# Designing a minibinder for a Paenibacillus endospore coat-associated protein

The binder covers two neighboring surfaces of the Paenibacillus endospore coat-associated protein. Its three helices rest against a patch rich in phenylalanine, while its tail runs past a charged region and pairs with a target strand. Every structure and binding verdict here comes from computation, not measurement.

Target sequence: MVYIKPNRGTGGKGIVKAEMFQSGAKRIYRYKLDTSQRNFSSFDPFFHSLRRVFGKKTYLIQKGIRMLRYKGRPFDVRIMVQKNERGHWEHTGTIGRLAHPNRIVTNYHSGGTPLALRILLSPHLRGPQRKQLENRLSLMGMVVAKHMQSGFPRIKEIGLDVGMDRHKTPWIFEVNSQPDPFIFLKLNKPSVFRRIFKLTRLHGRFRRFPLVSKKRR

Starting binder: MSPEAQIEYLLLQLYTYARELRRVDDDDPEAARLRRKIEYYKRRLRAALKEDDPDLTDDQAYEAVEAVVAAMASGDGAGAPGNEKFRLLIPWT

In silico complex, binder last:
């Protein structure tokens, strides 16, 4: 069950409750907006109807989910998924964003400090459990990319913004079809940025830049 | 040092200064300093691109670097035509 709040300007209205559940032999995708309710039997009509409600405007997500913290600061996760040279969706990178200590993160452009996800998860999960969560995030990203492609056939890349609650349940905050590849320069693993940037260029962005496949050590 | 490694270094510098500029008010003296740093690294990046591809014109190098810096400054291509952005809160089970 999910609550979605529109960006400021509409009083207490425009909060959307969205959910997916099994009812007997069929799966129901549902959302509620104020007093209205709409049910759908498949994801695509549900997603397109939700999209019309939000339009192209950015909405603030305001739910009392207690996200995991690192040294007292909340963080979120960016997951990159891109079509590779063979046309398959590939999880190409994951990076954490740690909220600034003196600021409340109110939108994605205020940004936090980029850090490796393993660092941010270190107080919460041991190595095997952390790897299990990372694998779960990878699979989630690829499934979401395939769903997005069914609604937007021309997408080649997505960036997912995800938070985790105390139960280590991932919550998708945002999906972006032209994700910023340059944040991955902040990882101390150049191969991650190089793979992401190679695929970004393959899909038509920043084509004047050289391919990094010749990087020497 | 490889040309690709030099370009990666310059991209990292631009990203760092462009993000810092977003944290500073336009009338803060630090903003003017950060803009000068960004212009310095833009010039270096244009030169590195032309060294890697001798057929690249000045205008092409200029446009390529401006596109990168615009993406860095706005993040995720916000406001760009064709960029789809969906804000929702869905648990993944």
């Amino acid at each position: 069950m999910v609550y979605i709040k529109p960006n400021r300007g509409t009083g207490g209205k425009g909060i959307v409750k969205a959910e997916m559940f099994q009812s007997g032999a069929k799966r129901i995708y549902r959302y509620k907006l104020d007093t209205s309710q709409r049910n759908f039997s498949s994801f695509d009509p549900f997603f397109h109807s939700l999209r019309r409600v939000f339009g192209k405007k950015t909405y603030l997500i305001q739910k009392g989910i207690r996200m995991l913290r690192y040294k007292g600061r909340p963080f979120d996760v960016r997951i990159m998924v891109q079509k590779n040279e063979r046309g398959h969706w590939e999880h190409t990178g994951t990076i954490g964003r740690l909220a600034h200590p003196n600021r409340i993160v109110t939108n994605y452009h205020s940004g936090g400090t980029p850090l490796a996800l393993r660092i941010l998860l270190s107080p919460h999960l041991r190595g095997p459990q952390r790897k299990q969560l990372e694998n779960r995030l990878s699979l989630m990203g690829m499934v979401v990319a395939k769903h997005m492609q069914s609604g937007f056939p021309r997408i080649k890349e997505i960036g997912l913004d995800v938070g985790m609650d105390r139960h280590k349940t991932p919550w998708i905050f945002e999906v972006n079809s032209q994700p910023d590849p340059f944040i991955f320069l902040k990882l101390n693993k150049p191969s991650v940025f190089r793979r992401i940037f190679k695929l970004t260029r393959l899909h038509g962005r920043f084509r004047r830049f050289p391919l990094v496949s010749k990087k020497r050590r | 040092m490889s040309p690709e490694a030099q370009i990666e270094y310059l991209l990292l510098q631009l990203y760092t200064y462009a993000r810092e500029l977003r944290r500073v008010d336009d009338d803060d003296p630090e903003a003017a300093r950060l803009r000068r740093k960004i212009e310095y690294y833009k010039r270096r990046l244009r030169a590195a691109l032309k060294e890697d591809d001798p057929d690249l014109t000045d205008d092409q190098a200029y446009e390529a670097v401006e596109a990168v810096v615009a993406a860095m400054a706005s993040g995720d291509g916000a406001g760009a035509p064709g960029n789809e952005k969906f804000r929702l809160l869905i648990p993944w089970t």

Numbered positions belong to the binder, and labels such as F209 belong to the target. Each variant is compared with the parent sequence, the best design up to that point.

1. True or false: E to S at position 8 with A to L at position 80 strengthens binding. False; predicted binding is essentially unchanged. Serine gives up the first helix's salt bridge to target R194, and leucine only grazes Q178 and R205. The bridge appears dispensable here, and the parent sequence stays.

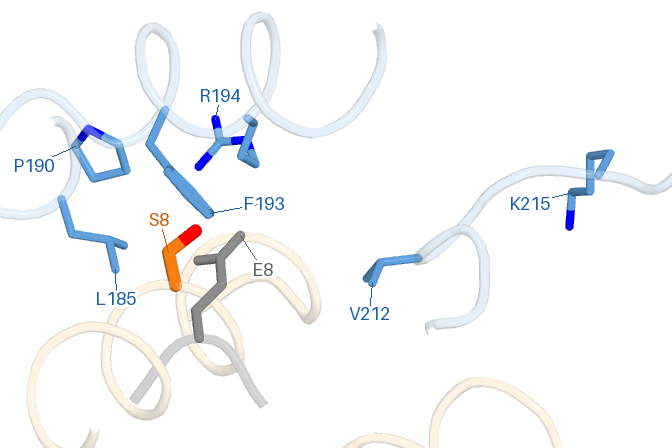
E to S at position 8 near target F193 and R194, with the old side chain gray, the new one orange and target residues blue. Only one of the repeated predictions is pictured each time, with dashes for its possible hydrogen bonds; the text follows the consensus of the predictions, so the two can differ.

2. Is the variant with E to Q at position 8 and V to D at position 68 a worse binder? Yes, it is predicted to be worse. Glutamine trades the salt bridge for a hydrogen bond to the P190 backbone. On the third helix, aspartate loses valine's contact with F182 and puts a charge against F206 and F209, probably the costlier change.

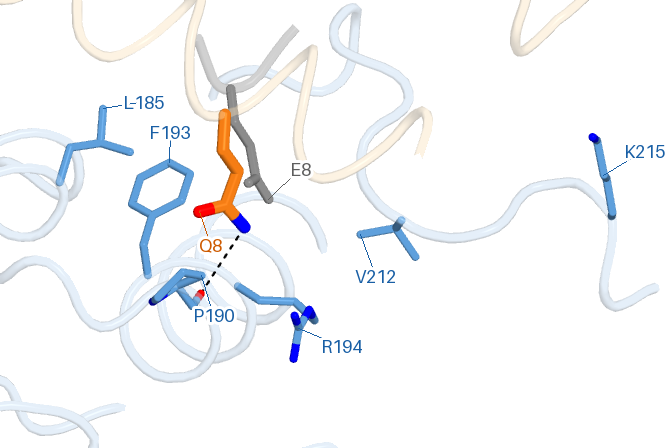
E to Q at position 8 beside target L185, P190 and F193.

3. Would A to Y at position 78 with F to Q at position 86 outcompete the parent sequence? Plausibly not; the predictions are evenly matched. Position 78 makes no lasting contact either way. In the binder's strand, glutamine loses F47 but keeps M148, F152 and the backbone bond to V175, so a ring seems optional.

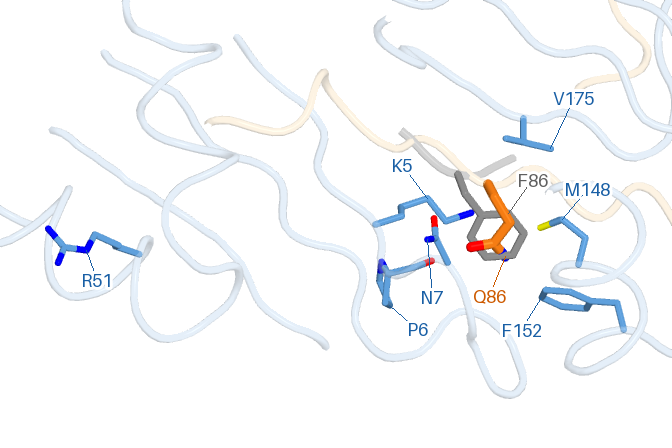
F to Q at position 86 near target M148, F152 and V175.

4. True or false: L to V at position 88 with T to W at position 93 strengthens binding. False; computed binding hardly moves. Valine keeps the backbone bond to F173 and reaches F47. The terminal tryptophan, where threonine only brushed R136, lies against L133, R136, L137 and P170. These added contacts bring no evident gain.

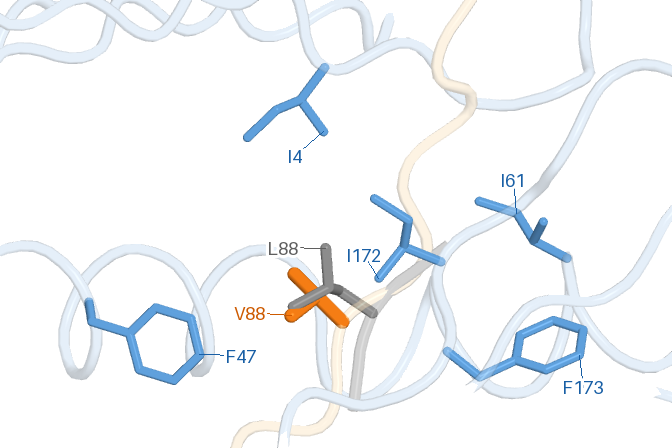
L to V at position 88 near target F47 and F173.

5. Does binding suffer with L to F at position 45, D to E at 76, L to F at 89 and P to S at 91? Yes, it is predicted to weaken. Position 45 still meets F209, 76 keeps its salt bridge to R78, and 91 stays against W171. Position 89 loses I65 and W171 but gains Q62 and a backbone bond to I172. The contacts reveal no clear culprit.

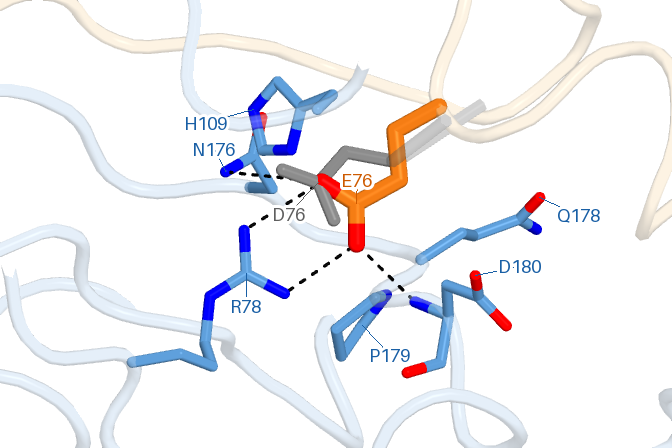
D to E at position 76 among target R78, N176 and D180.

6. Would E to Q at position 8 with D to L at position 76 outcompete the parent sequence? Plausibly not; they are modelled as about equal. Leucine abandons the R78 salt bridge and settles against D180 and F182. It also removes a negative charge near D161 and E174, which may offset the loss. Glutamine's reappearance without a penalty points to position 68 as the problem in variant 2.

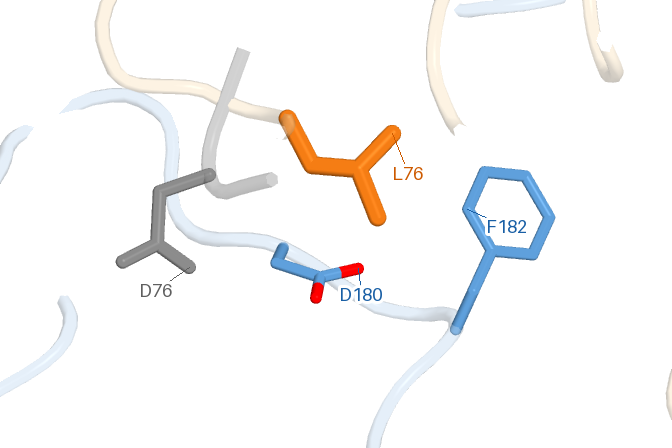
D to L at position 76 near target D180 and F182, with the old binder overlaid on the new pose.

7. True or false: A to R at position 5 with E to I at position 8 strengthens binding. False; the prediction is much the same. Position 5 stays clear of the target, and isoleucine merely skims the area around R194. Again, losing that salt bridge carries no apparent cost.

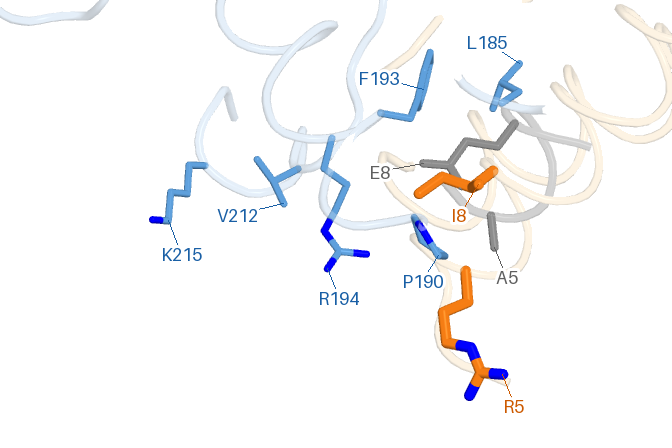
E to I at position 8 and A to R at position 5, with target P190, F193 and R194.

8. Is binding worse with L to M at position 12, L to F at 45, F to H at 86 and L to M at 88? Yes, it is computed to be worse. The methionines add contacts, with K186 from position 12 and with I172 and V175 from 88, while histidine loses F47. Phenylalanine at 45 still meets F209 but also appeared in variant 5, so its bulk on the second helix is a suspect, though an unproven one.

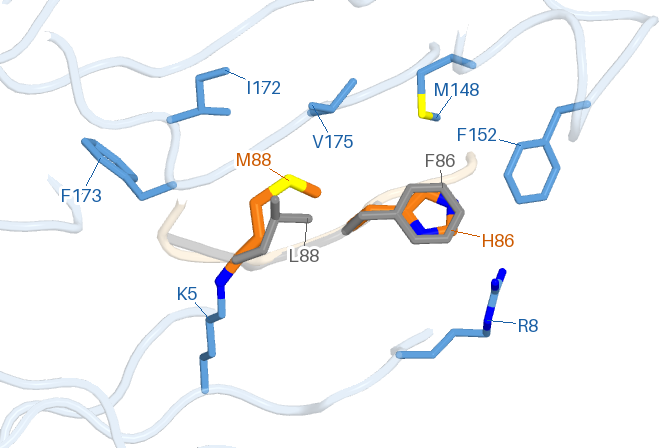
F to H at position 86 and L to M at position 88, with target M148, F152, I172 and F173.

9. Would L to F at position 89 with I to A at position 90 outcompete the parent sequence? Plausibly not; the predictions are level. Phenylalanine exchanges I61, I65 and W171 for K63 and a backbone bond to I172, while staying on F173. Alanine preserves its own backbone bond to I172, suggesting that position 90 needs little side chain.

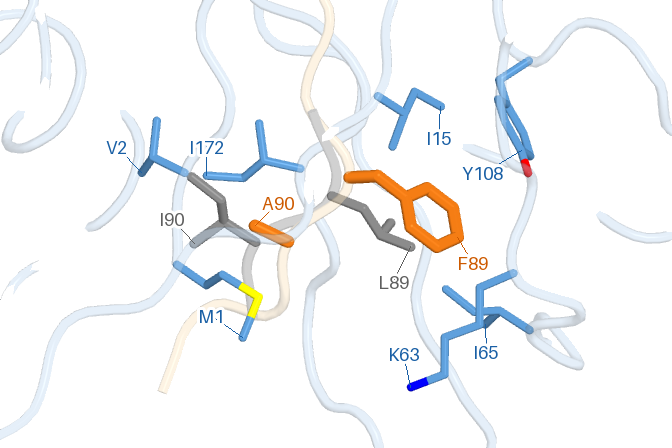
L to F at position 89 and I to A at position 90, near target K63, I65 and I172.

10. True or false: binding strengthens with A to G at position 71, F to I at 86, L to N at 89 and I to R at 90. True, predicted binding improves, and this becomes the parent sequence. Glycine loosens contact with F206, while isoleucine loses F47 but holds M148 and F152. Asparagine sheds most of leucine's nonpolar contacts and joins arginine in backbone bonding to I172. Better strand pairing is one possibility, but no replacement can be credited alone.

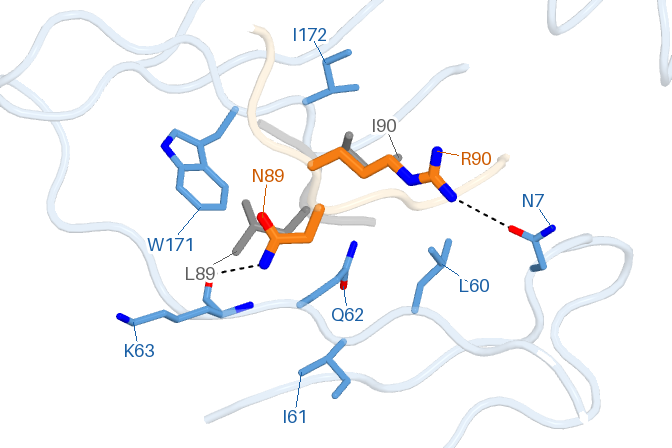
L to N at position 89 and I to R at position 90, near target K63, W171 and I172.

11. Is the variant with D to H at position 76 and I to W at position 86 a worse binder? Yes, it is expected to be worse. Histidine loses aspartate's links to R78, H109, N176 and D180, and the adjoining loop loses bonds to Q178 and R205. Tryptophan adds contact with V175 and S177, but the loosened loop may outweigh that.

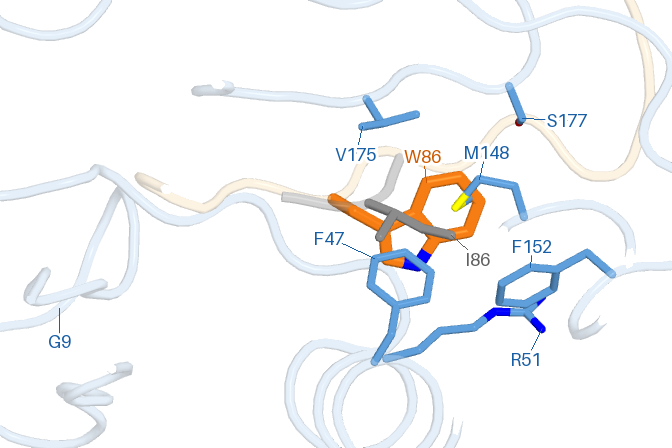
I to W at position 86 among target M148, F152, V175 and S177.

12. Would T to F at position 16 with D to V at position 76 outcompete the parent sequence? No, it is predicted to lose by a wide margin. Threonine's hydrogen bond to K186 and aspartate's polar network vanish, and neither new side chain engages the target. Leucine at 76 found other contacts in variant 6, so the trouble may be losing the network with nothing in its place.

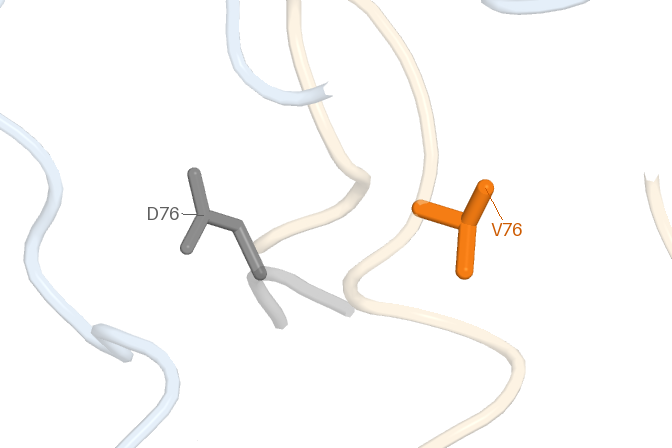
D to V at position 76, with the old binder overlaid on the new pose and no target residue near enough to draw.

13. True or false: binding strengthens with L to F at position 11, Y to A at 15, L to M at 45 and A to V at 64. False; predicted binding is far weaker, and the binder cannot be placed reliably. In the parent sequence, positions 11, 45 and 64 converge on F209, while tyrosine covers F182, I183 and K186. Crowding the first cluster and emptying the second could both hurt.

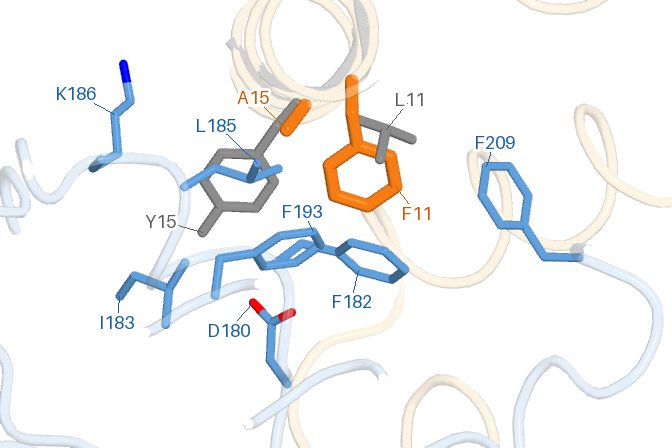
L to F at position 11 and Y to A at position 15, overlaid on the parent's pose near target F182, K186 and F209.

14. Is binding worse with E to I at position 84 and L to F at position 88? No, it is predicted to be better, and both replacements enter the parent sequence. Isoleucine keeps glutamate's contact with F152 and its backbone bonds to S177, and a nonpolar group may suit that ring better. Phenylalanine extends leucine's side-chain contact from I172 to F173 and V175. Either or both could account for the gain.

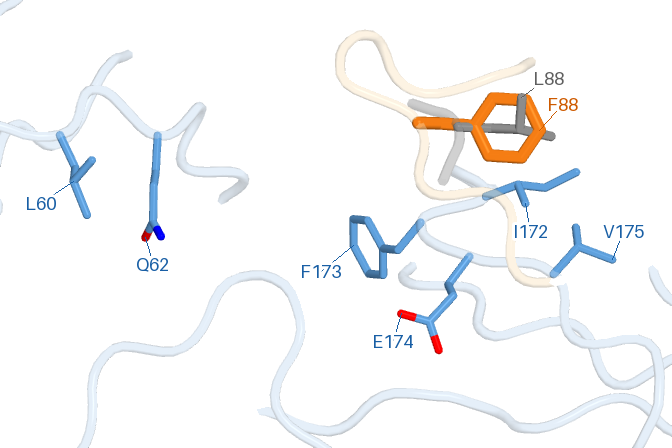
L to F at position 88 beside target I172, F173 and V175.

15. Would M to Y at position 72 with I to N at position 86 outcompete the parent sequence? No, it is modelled to fall far behind, and the binder shifts. Tyrosine still meets F182, but asparagine loses M148 and keeps only the backbone bond to V175. Glutamine reached M148 in variant 3, so short reach may matter more than polarity; the bulkier tyrosine could also be responsible.

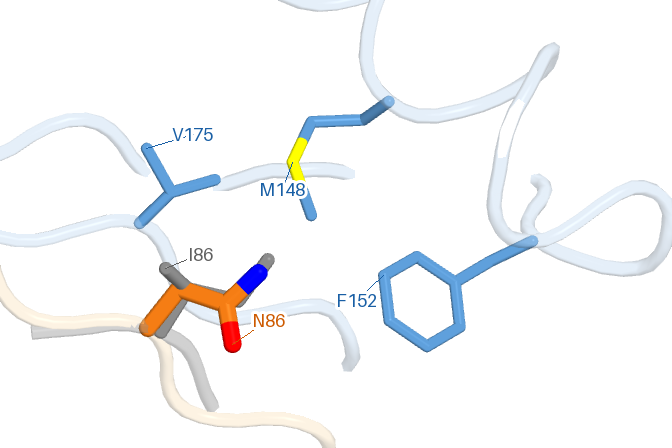
I to N at position 86 near target M148, F152 and V175.

16. True or false: binding strengthens with E to A at position 8, L to A at 45, L to M at 49 and I to L at 86. False; computed binding drops sharply. Positions 49 and 86 keep their partners, and position 8 trades its seemingly dispensable salt bridge for contact with P190. Alanine at 45 no longer reaches F209, making it the likeliest cause.

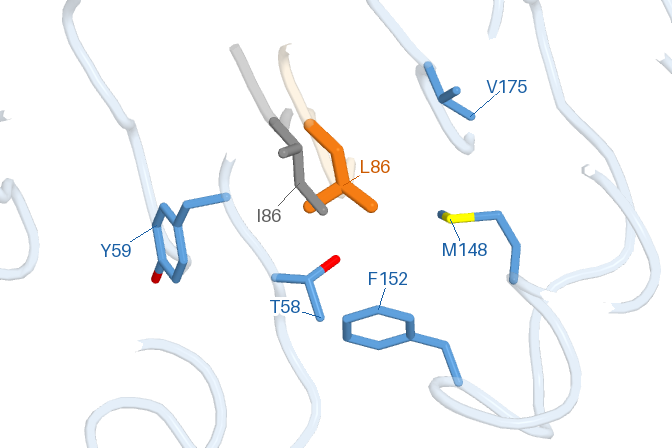
I to L at position 86 near target M148 and V175, with the old binder overlaid on the new pose.

17. Is binding worse with L to Q at position 11, G to Y at 75, R to E at 87 and P to M at 91? Yes, it is predicted to be far worse, with no dependable binding arrangement. Glutamine brings polarity where leucine met L185, F193 and F209, and glutamate would repel E174, arginine's former partner. The other replacements alter loops near D180 and W171, so the cause remains uncertain.

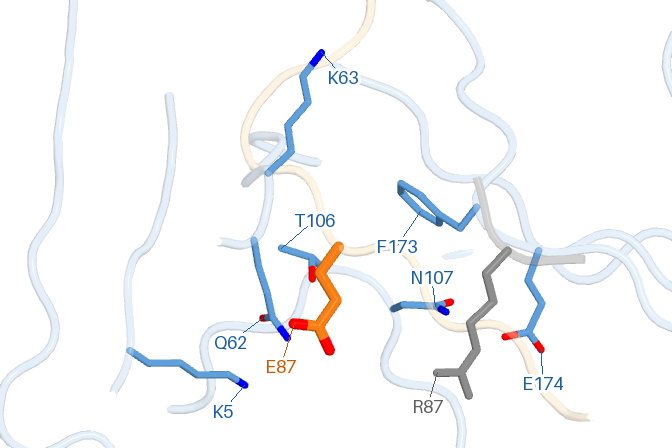
R to E at position 87, overlaid on the parent's pose near target K63 and E174.

18. Would E to N at position 4, I to L at 7, Y to G at 15 and N to L at 89 outcompete the parent sequence? No, it is expected to lose heavily. Position 4 slips from R194 and V212, 7 leaves F209 and V212, and 15 loses F182, I183 and K186. Leucine at 89 gains I65, W171 and F173, apparently too little to make up for the first helix's losses.

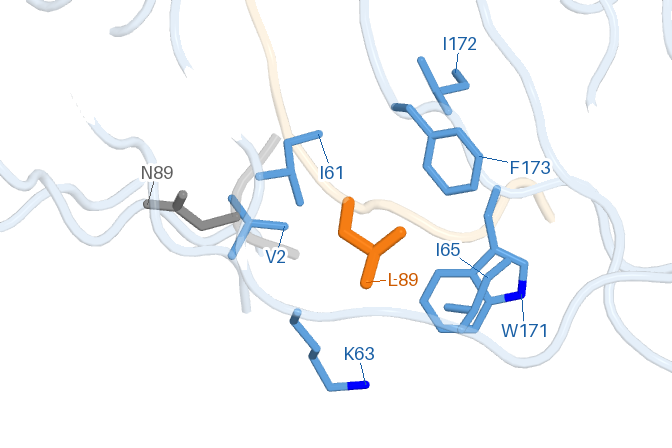
N to L at position 89 among target K63, I65, W171 and F173, with the old binder overlaid on the new pose.

The best design is variant 14, which includes the replacements from variant 10. It has a confidently modelled interface and is predicted to bind far better than the starting binder.

Final binder: MSPEAQIEYLLLQLYTYARELRRVDDDDPEAARLRRKIEYYKRRLRAALKEDDPDLTDDQAYEAVEAVVAGMASGDGAGAPGNIKIRFNRPWT

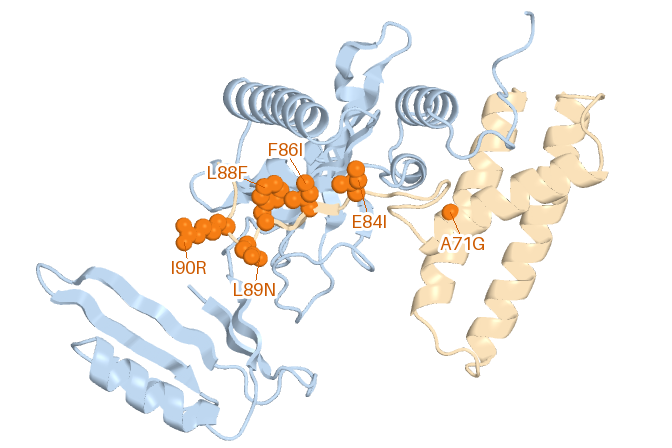
The final complex, with the target pale blue, the binder pale orange and side chains changed from the start as orange spheres.

On the helices, the predictions favor medium-sized nonpolar side chains at positions 7, 11, 45, 49, 68 and 72, gathered around target F182 and F209, with tyrosine at 15. In the loop, they favor aspartate at 76 facing R78, although leucine is tolerated in one setting. Along the strand, they favor continuous backbone pairing, isoleucine at 84 and 86, arginine at 87 opposite E174, and phenylalanine at 88. Tryptophan at 92 caps this stretch against M140, V144 and I172, while positions 8 and 90 appear permissive.

Most replacements come in groups, so the cautions are inferences: avoid charge at 68, polarity or extra bulk at 11, shrinking 15, resizing 45, a negative charge at 87, and side chains that let go of the target at 76 or 86.